Designing an antibody Fv against an archaeal YhbY family RNA-binding protein

The target is a YhbY family RNA-binding protein from Archaea.

Target sequence: MENLRKRLNTSKPSVRIGKAGTDNIIEEIKRQLEDNGLIKIRVLKAARSERSTGEIAKEVADATNSEIIQIVGNSFGLLRRRRSLHTR

Starting heavy and light chains, each numbered sequentially: VH: QVQLVQSGAEVKKPGSSVKVSCKASGGSDVNNYIGWVRQAPGQGLEWVGSVDPFDGKTNYARKFQGRVTITADKSSNIAYMELTSLRFEDTAVYYCARAQPPYPNPESEIPPQGVNVWGQGTTVTVSS VL: QSALTQPPSASGSPGQSVTISCTGTYNDIGYGDYVSWYQQHAGKVPKLMIFEVDRRRSGVPDRFSGSKSGNTASLTVSGLQAEDEADYYCSSYVLNTGNLVFGGGTKLTVL

Predicted structure:
């Protein structure tokens, strides 16, 4: 866990959520999680007028079936869950 | 979105050294681990080693220990593989690639997914 | 390091299924879920098809499937098509080393 937070703290966000909200970017987030396993998302001021960064992070994590690693300021990290083989 | 672009083909004599570069562009820097895989003509894929640019930690396949040095320059997003004391059997295409190794505690680490992005390959020919 | 054993060749007629095996040890295949499969057409770079034993990479047709039992992993290609003719490699991470190991490759011929 500490290693994951260190990587997030020193990395640039690869996704930014703005006024258009989250719907248009869910598939891009899924693709980046598949490619990288861990990603950093920045929530821009225009996206936060209606919901907090924490509320947005939860919505996105649920929609992408991923784990929130941390929420720091207006950024959050998502980790790809490893699927169990028996549930396939 | 991540692209890996490698340096051009090399022709080398036995006993010399080669240094192949791999520049990463696009994508996220969160997981920027770089591995090296080679393929001799008409043969299979062979792991050479890897570097984590985050901390410079390397892993080398036993076959190449002592002859290979893999490095990364975080500021330029360029990784390098240097192979010394070249032999005829080192003739191969050398690929850089994105590869994340597993750690013993998977709850603490980025889950690996195999080698999902490959460079175009660099042909190294060792010939007298 | 242990090498993973694949049959050197496999073949099938269009529409049939072919299974390619990949046998290793506990320390590479049995202990974890890190098996991957790569397709390589002649003259091209390898392409990741399957990772985490059975998870298809986005854009890979569902006729490609993976599994494992004990120390043997398998790639099954169903509904075989002409474009499936290629070399196929398995790989896995070796326990406690941070290194990959590859199988020797299987040349799949579509008859």
């Amino acid at each position: 866990m500490e290693n994951l937070r260190k990587r997030l703290n020193t990395s640039k966000p690869s996704v930014r959520i703005g006024k258009a909200g989250t719907d248009n970017i869910i598939e891009e987030i899924k693709r980046q999680l598949e490619d990288n396993g861990l990603i950093k998302i920045r929530v821009l001021k225009a996206a936060r007028s209606e919901r907090s960064t924490g509320e947005i992070a939860k919505e996105v994590a649920d929609a992408t079936n991923s784990e929130i690693i941390q929420i720091v300021g207006n950024s959050f990290g998502l980790l790809r869950r490893r699927r169990s083989l028996h549930t396939r | 979105q991540v692209q890996l672009v490698q340096s051009g083909a090399e022709v080398k004599k036995p006993g010399s050294s080669v240094k192949v570069s791999c520049k990463a562009s696009g994508g996220s820097d969160v997981n920027n681990y770089i591995g090296w895989v080679r393929q001799a003509p008409g043969q299979g894929l062979e792991w050479v080693g890897s570097v984590d640019p985050f901390d410079g930690k390397t892993n080398y396949a036993r076959k190449f220990q002592g002859r290979v040095t893999i490095t990364a320059d975080k500021s330029s997003n360029i990784a390098y593989m240097e192979l010394t004391s070249l032999r005829f059997e080192d003739t191969a295409v050398y690929y850089c690639a994105r590869a994340q190794p597993p750690y013993p505690n998977p709850e603490s680490e980025i889950p690996p997914q195999g080698v999902n992005v490959w460079g175009q390959g660099t042909t190294v020919t060792v010939s007298s | 390091q242990s090498a993973l054993t694949q049959p050197p060749s496999a073949s099938g007629s269009p529409g049939q299924s072919v299974t390619i095996s990949c046998t290793g040890t506990y320390n590479d295949i049995g202990y974890g879920d890190y098996v991957s499969w790569y397709q390589q057409h002649a003259g091209k770079v390898p392409k990741l098809m399957i990772f985490e034993v059975d998870r298809r990479r986005s854009g890979v047709p569902d006729r490609f499937s993976g599994s494992k039992s004990g120390n043997t992993a398998s790639l099954t290609v169903s509904g075989l098509q002409a474009e499936d003719e290629a070399d196929y490699y398995c790989s896995s991470y070796v326990l406690n080393t941070g290194n990959l190991v590859f199988g020797g490759g299987t040349k799949l011929t579509v008859l």

All complexes here are computed models, and the binding outcomes are predictions rather than measurements.

1. The first variant is heavy V30D + R98S, with the starting design as the baseline. Heavy V30 rests against target S11 and L38, and heavy R98 hydrogen-bonds to target N36. The pair is predicted to destabilize the complex severely and is dropped. No reliable pose emerges, but a charge beside a leucine and a serine too short to reach N36 are both plausible liabilities.

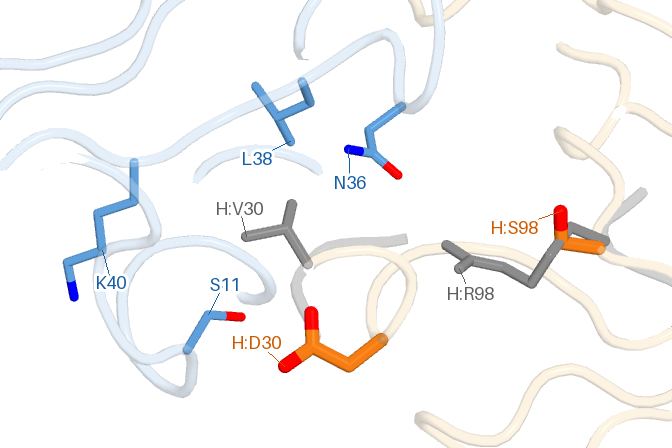
Heavy V30D + R98S is laid onto the earlier pose near target S11, N36, L38 and K40, with old side chains gray, new ones orange and target residues blue. These views use one predicted model apiece and draw its polar contacts as dashes; the discussion ignores those that don't recur across predictions.

2. Next comes heavy Y103F + light F51E. Heavy Y103 grazes target R7, while light F51, a framework residue, lies against target E34. Predicted affinity stands above that of the baseline, and both mutations are carried forward. Neither new side chain makes a lasting contact, but light R57 gains a salt bridge, a backbone hydrogen bond and packing with target E34. Removing the ring may give that arginine access.

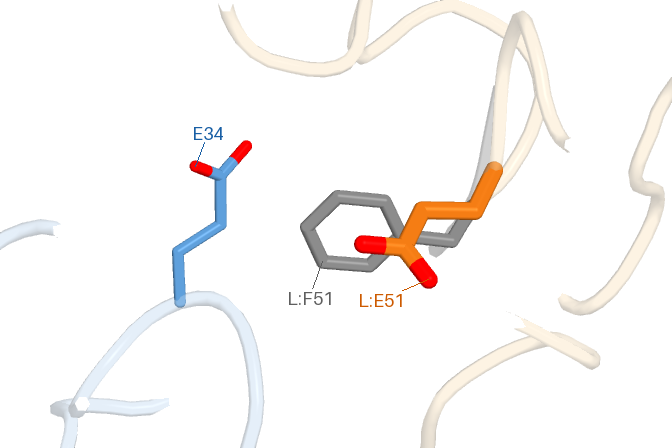
Light F51E is shown beside target E34.

3. Heavy Y33F + P102Y changes two residues that have no persistent target contact. The computed strength of binding grows, making this variant the baseline. The new rings also stay clear of the target. Elsewhere, light E51 forms a salt bridge with target R80 and heavy S28 meets target N36, while heavy I110 leaves target L38. Any benefit is probably indirect, perhaps through loop shape.

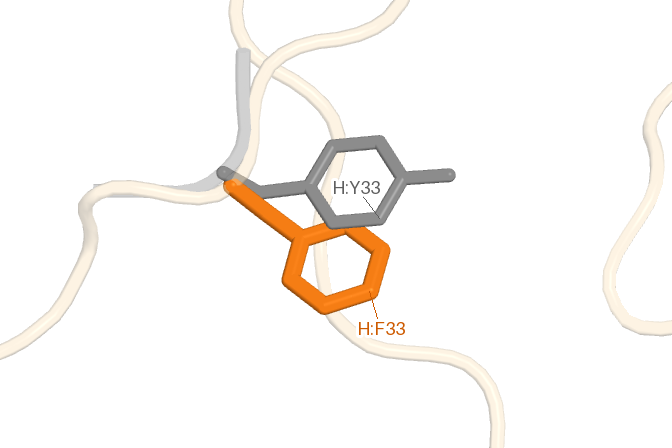
Heavy Y33F is shown, with no target residue near enough to draw.

4. In heavy F103N + light D33S, neither original residue holds a regular contact. Modeled affinity holds steady, and the baseline is retained. Light S33 meets target L85, heavy N103 brushes target R82, and heavy I110 settles against target G37 and L38. These gains may be offset as heavy S108 and E109 lose contacts.

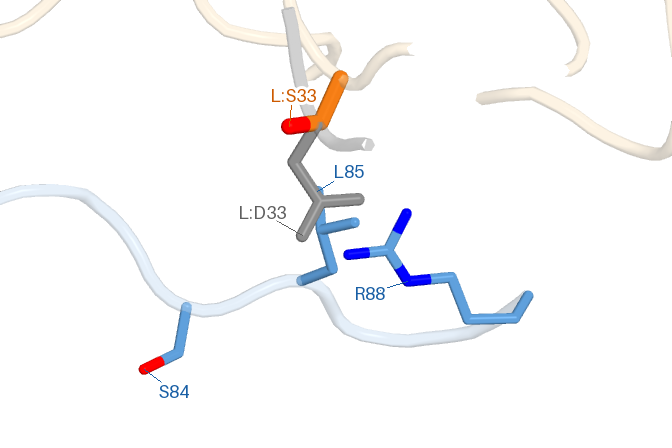
Light D33S is shown near target S84, L85 and R88.

5. Heavy D52T + S108T replaces an aspartate salt-bridged to target R7 and a serine whose backbone hydrogen-bonds to target R82. With these mutations, binding is likely to be far poorer, so neither is kept. The binder shifts, heavy T108 touches target L85, and heavy N31 loses its bond to target N36. Neutral threonine cannot replace the charge pair with R7, which may account for much of the loss.

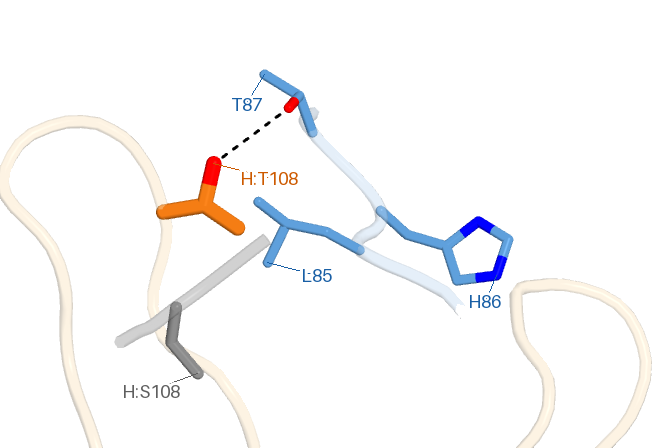
Heavy S108T is shown near target L85, H86 and T87, with the old binder laid onto the new pose.

6. Heavy E109K + P111Y alters a glutamate that packs and hydrogen-bonds at target M1 and L4, and a proline lying against target L79 and R82. The predicted stability of the complex is essentially unchanged, as is the baseline. Heavy K109 finds a salt bridge with target E67, and heavy Y111 keeps the contact with R82. The charge reversal may be tolerated because the lysine reaches a different partner.

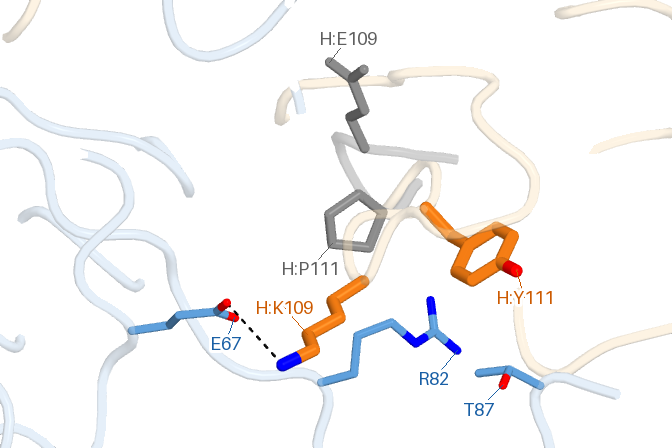
Heavy E109K + P111Y is shown near target E67, R82 and T87, with the old binder laid onto the new pose.

7. The next variant is heavy P106A + light E51L. The backbone of heavy P106 hydrogen-bonds to target R82, and light E51 pairs with target R80. Computed affinity falls below that of the baseline, and the pair is discarded. Both interactions disappear, although light E52 takes over the bridge to R80. Leucine offers no complementary charge, and alanine may loosen a loop that proline restrains.

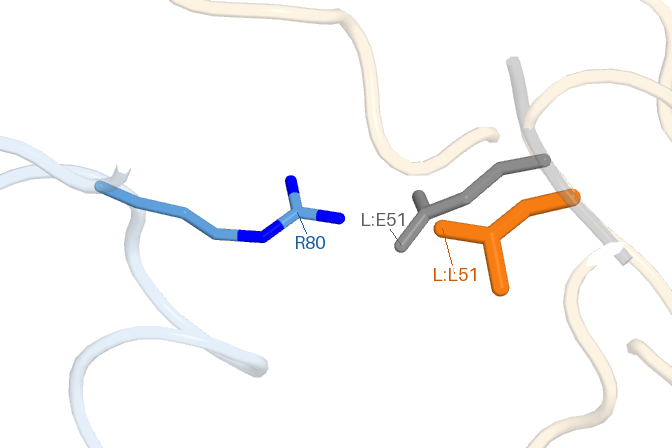
Light E51L is shown beside target R80.

8. In heavy Q100M + S108D, the glutamine only skims target D35 and N36, and the serine bonds through its backbone to target R82. Binding is predicted to strengthen, and this variant becomes the baseline. In a shifted pose, heavy D108 hydrogen-bonds to the backbone of target M1 and both packs and bonds with target N3. Heavy I110 regains target G37 and L38, while heavy M100 makes no lasting contact. Aspartate, a good hydrogen-bond acceptor, may anchor the loop at the target's amino terminus, though methionine could contribute indirectly.

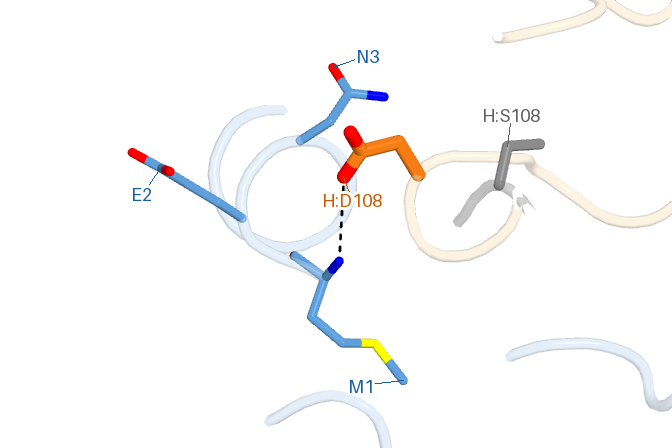
Heavy S108D is shown near target M1, E2 and N3, with the old binder laid onto the new pose.

9. Heavy V30L + light D54Y enlarges a valine nestled among target L8, S11, L38 and I39, and replaces an aspartate at the fringe of target R83. Predicted affinity declines, so the baseline stands. Heavy L30 additionally reaches target R7 and K40, and light Y54 grazes target R88, but heavy S28 and D108 lose packing. Leucine may crowd a site that valine already fills, and removing an acid near the target's arginine-rich tail may also cost something.

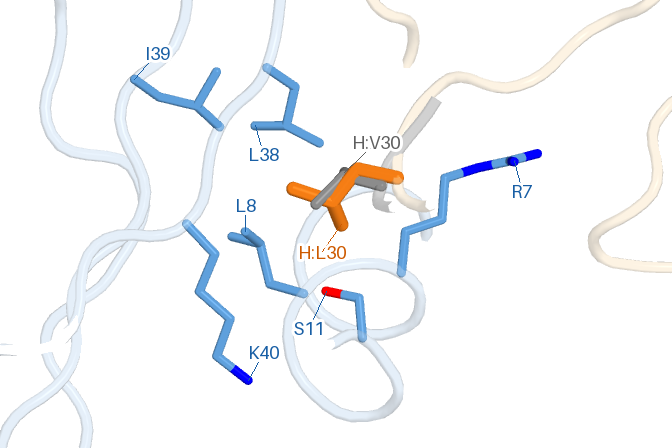
Heavy V30L is shown among target R7, L8, S11, L38, I39 and K40.

10. Heavy N31G + Q113E changes two partners of target N36: the asparagine hydrogen-bonds to its backbone, and the glutamine packs against it. Binding is expected to be much poorer, and the variant is set aside. The pose moves, heavy G31 just reaches target R7, and heavy E113 turns to a salt bridge with target R82. That bridge apparently cannot repay the loss of both N36 contacts and of heavy I110's packing.

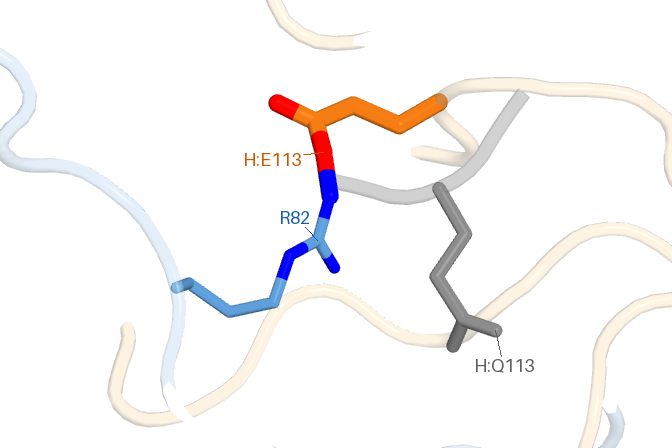
Heavy Q113E is shown beside target R82, with the old binder laid onto the new pose.

11. Heavy N105P + light E51F replaces an asparagine with no regular contact and the glutamate paired with target R80. The modeled complex is strongly destabilized, and neither mutation is adopted. Light F51 returns to target E34, the binder shifts, and heavy D108 loses its hold on target M1. As with leucine, a hydrophobic residue at light 51 forfeits the salt bridge. Proline may also distort the third heavy-chain binding loop, CDR-H3.

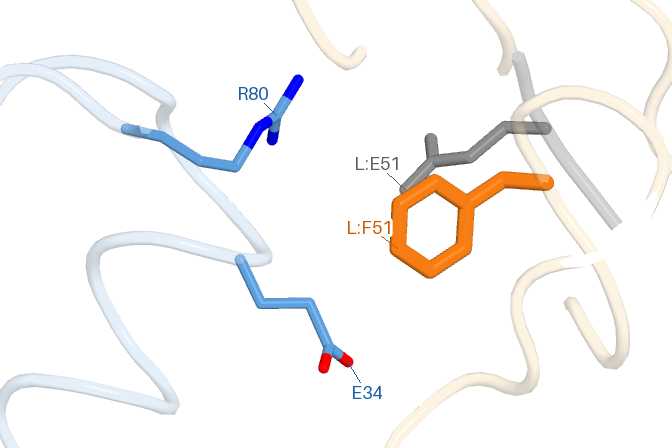
Light E51F is shown near target E34 and R80.

12. Heavy N31G + A99L removes the hydrogen bond to the backbone of target N36 and enlarges an alanine with no steady contact. Predicted affinity lies below that of the baseline, which remains in place. Heavy L99 gains no partner, and the altered pose costs heavy D108 and I110 contacts. Both N31G variants lose ground, suggesting that the asparagine helps position the binder, although it is never changed alone.

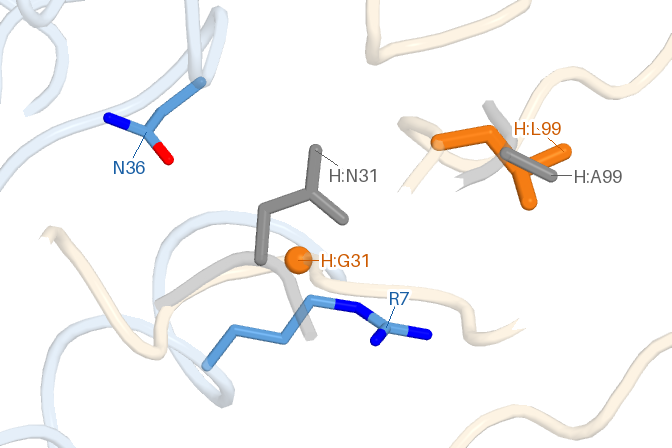
Heavy N31G + A99L is shown near target R7 and N36.

13. Heavy N105P + Q113E combines mutations at the uninvolved asparagine and the glutamine resting on target N36. The computed strength of binding shrinks sharply, and the pair is rejected. The binder shifts, heavy E113 only brushes target E34, R80 and R82, and heavy P111 leaves R80. A glutamate may sit poorly near acidic target E34 and D35, but the proline is an equally plausible cause.

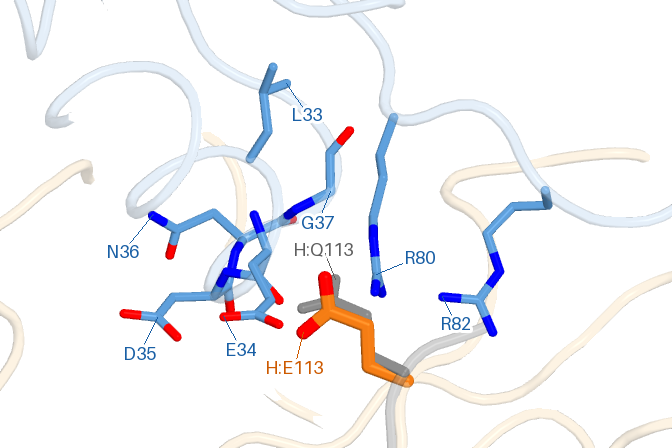
Heavy Q113E is shown near target E34, D35, N36, R80 and R82.

14. In heavy S28A + D52P, the serine lies against target N36 and the aspartate pairs with target R7. Modeled affinity declines steeply, leaving the baseline as it is. Heavy A28 keeps only glancing contacts, heavy P52 has none that persist, and heavy F54 slips off target K6. Both replacements of D52 erase its salt bridge and accompany large losses, which points to a need for the charge.

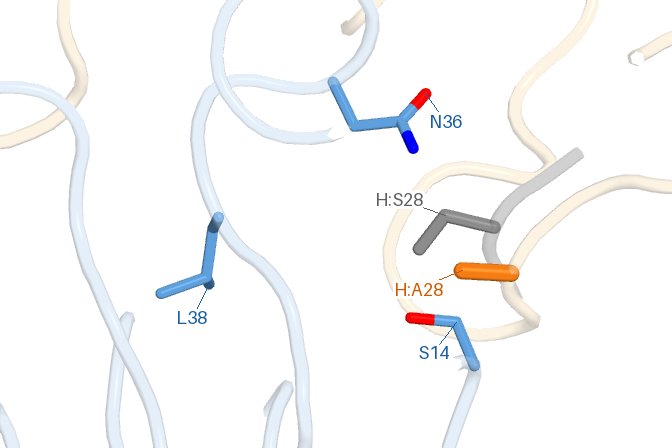
Heavy S28A is shown near target S14, N36 and L38.

15. Heavy V30L + R98N changes the valine packed among target L8, S11, L38 and I39 and the arginine bonded to target N36. Binding is likely to be poorer, and the variant is not kept. In a shifted pose, heavy L30 extends to target R7, heavy N98 hardly reaches N36, and heavy D108 loses target M1 and N3. Crowding by leucine and the shorter reach of asparagine could each contribute.

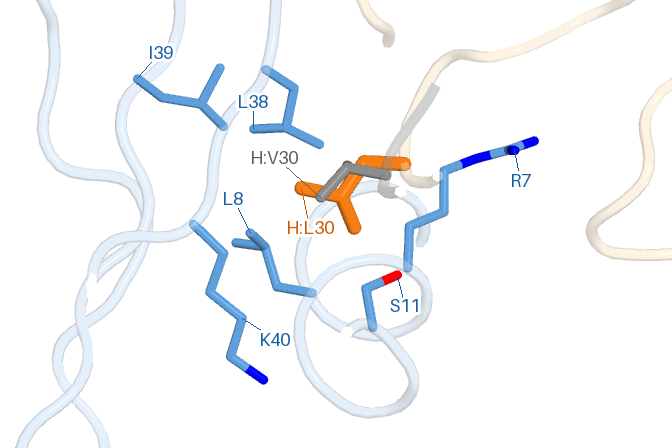
Heavy V30L is shown among target R7, L8, S11, L38, I39 and K40.

The best design is variant 8, which carries heavy Y33F + Q100M + P102Y + Y103F + S108D and light F51E. It is predicted to bind far better than the starting design, with moderate confidence in the modeled interface.

Final sequences: VH: QVQLVQSGAEVKKPGSSVKVSCKASGGSDVNNFIGWVRQAPGQGLEWVGSVDPFDGKTNYARKFQGRVTITADKSSNIAYMELTSLRFEDTAVYYCARAMPYFPNPEDEIPPQGVNVWGQGTTVTVSS VL: QSALTQPPSASGSPGQSVTISCTGTYNDIGYGDYVSWYQQHAGKVPKLMIEEVDRRRSGVPDRFSGSKSGNTASLTVSGLQAEDEADYYCSSYVLNTGNLVFGGGTKLTVL

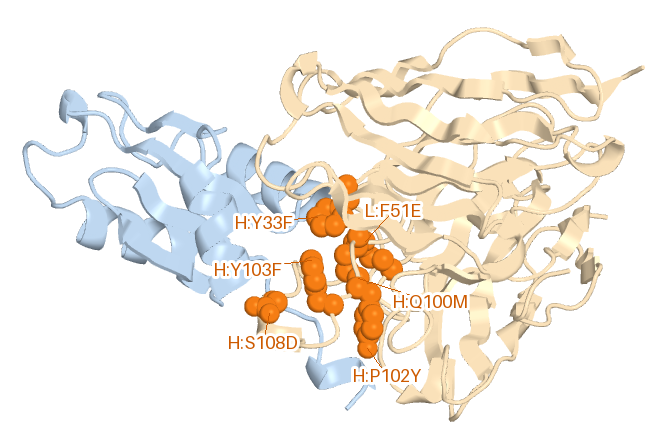
The final complex is shown with the target pale blue, the binder pale orange and side chains that differ from the start as orange spheres.

Because every variant pairs two mutations, individual preferences remain inferences. The predictions favor acids at heavy 52 and light 51, facing target R7 and R80, and an aspartate at heavy 108 beside target M1 and N3. Around target N36 they favor the polar side chains of heavy N31, R98 and Q113, with light R57 serving neighboring target E34 and D35. The hydrophobic patch around target L38 appears best met by a compact valine at heavy 30, together with heavy I110.

The predictions argue against removing the acids at heavy 52 and light 51, enlarging or charging heavy 30, shortening heavy 31 or 98, and placing proline at heavy 105 or glutamate at heavy 113. Even on this arginine-rich surface, a new salt bridge seems a poor trade for the contacts around target N36.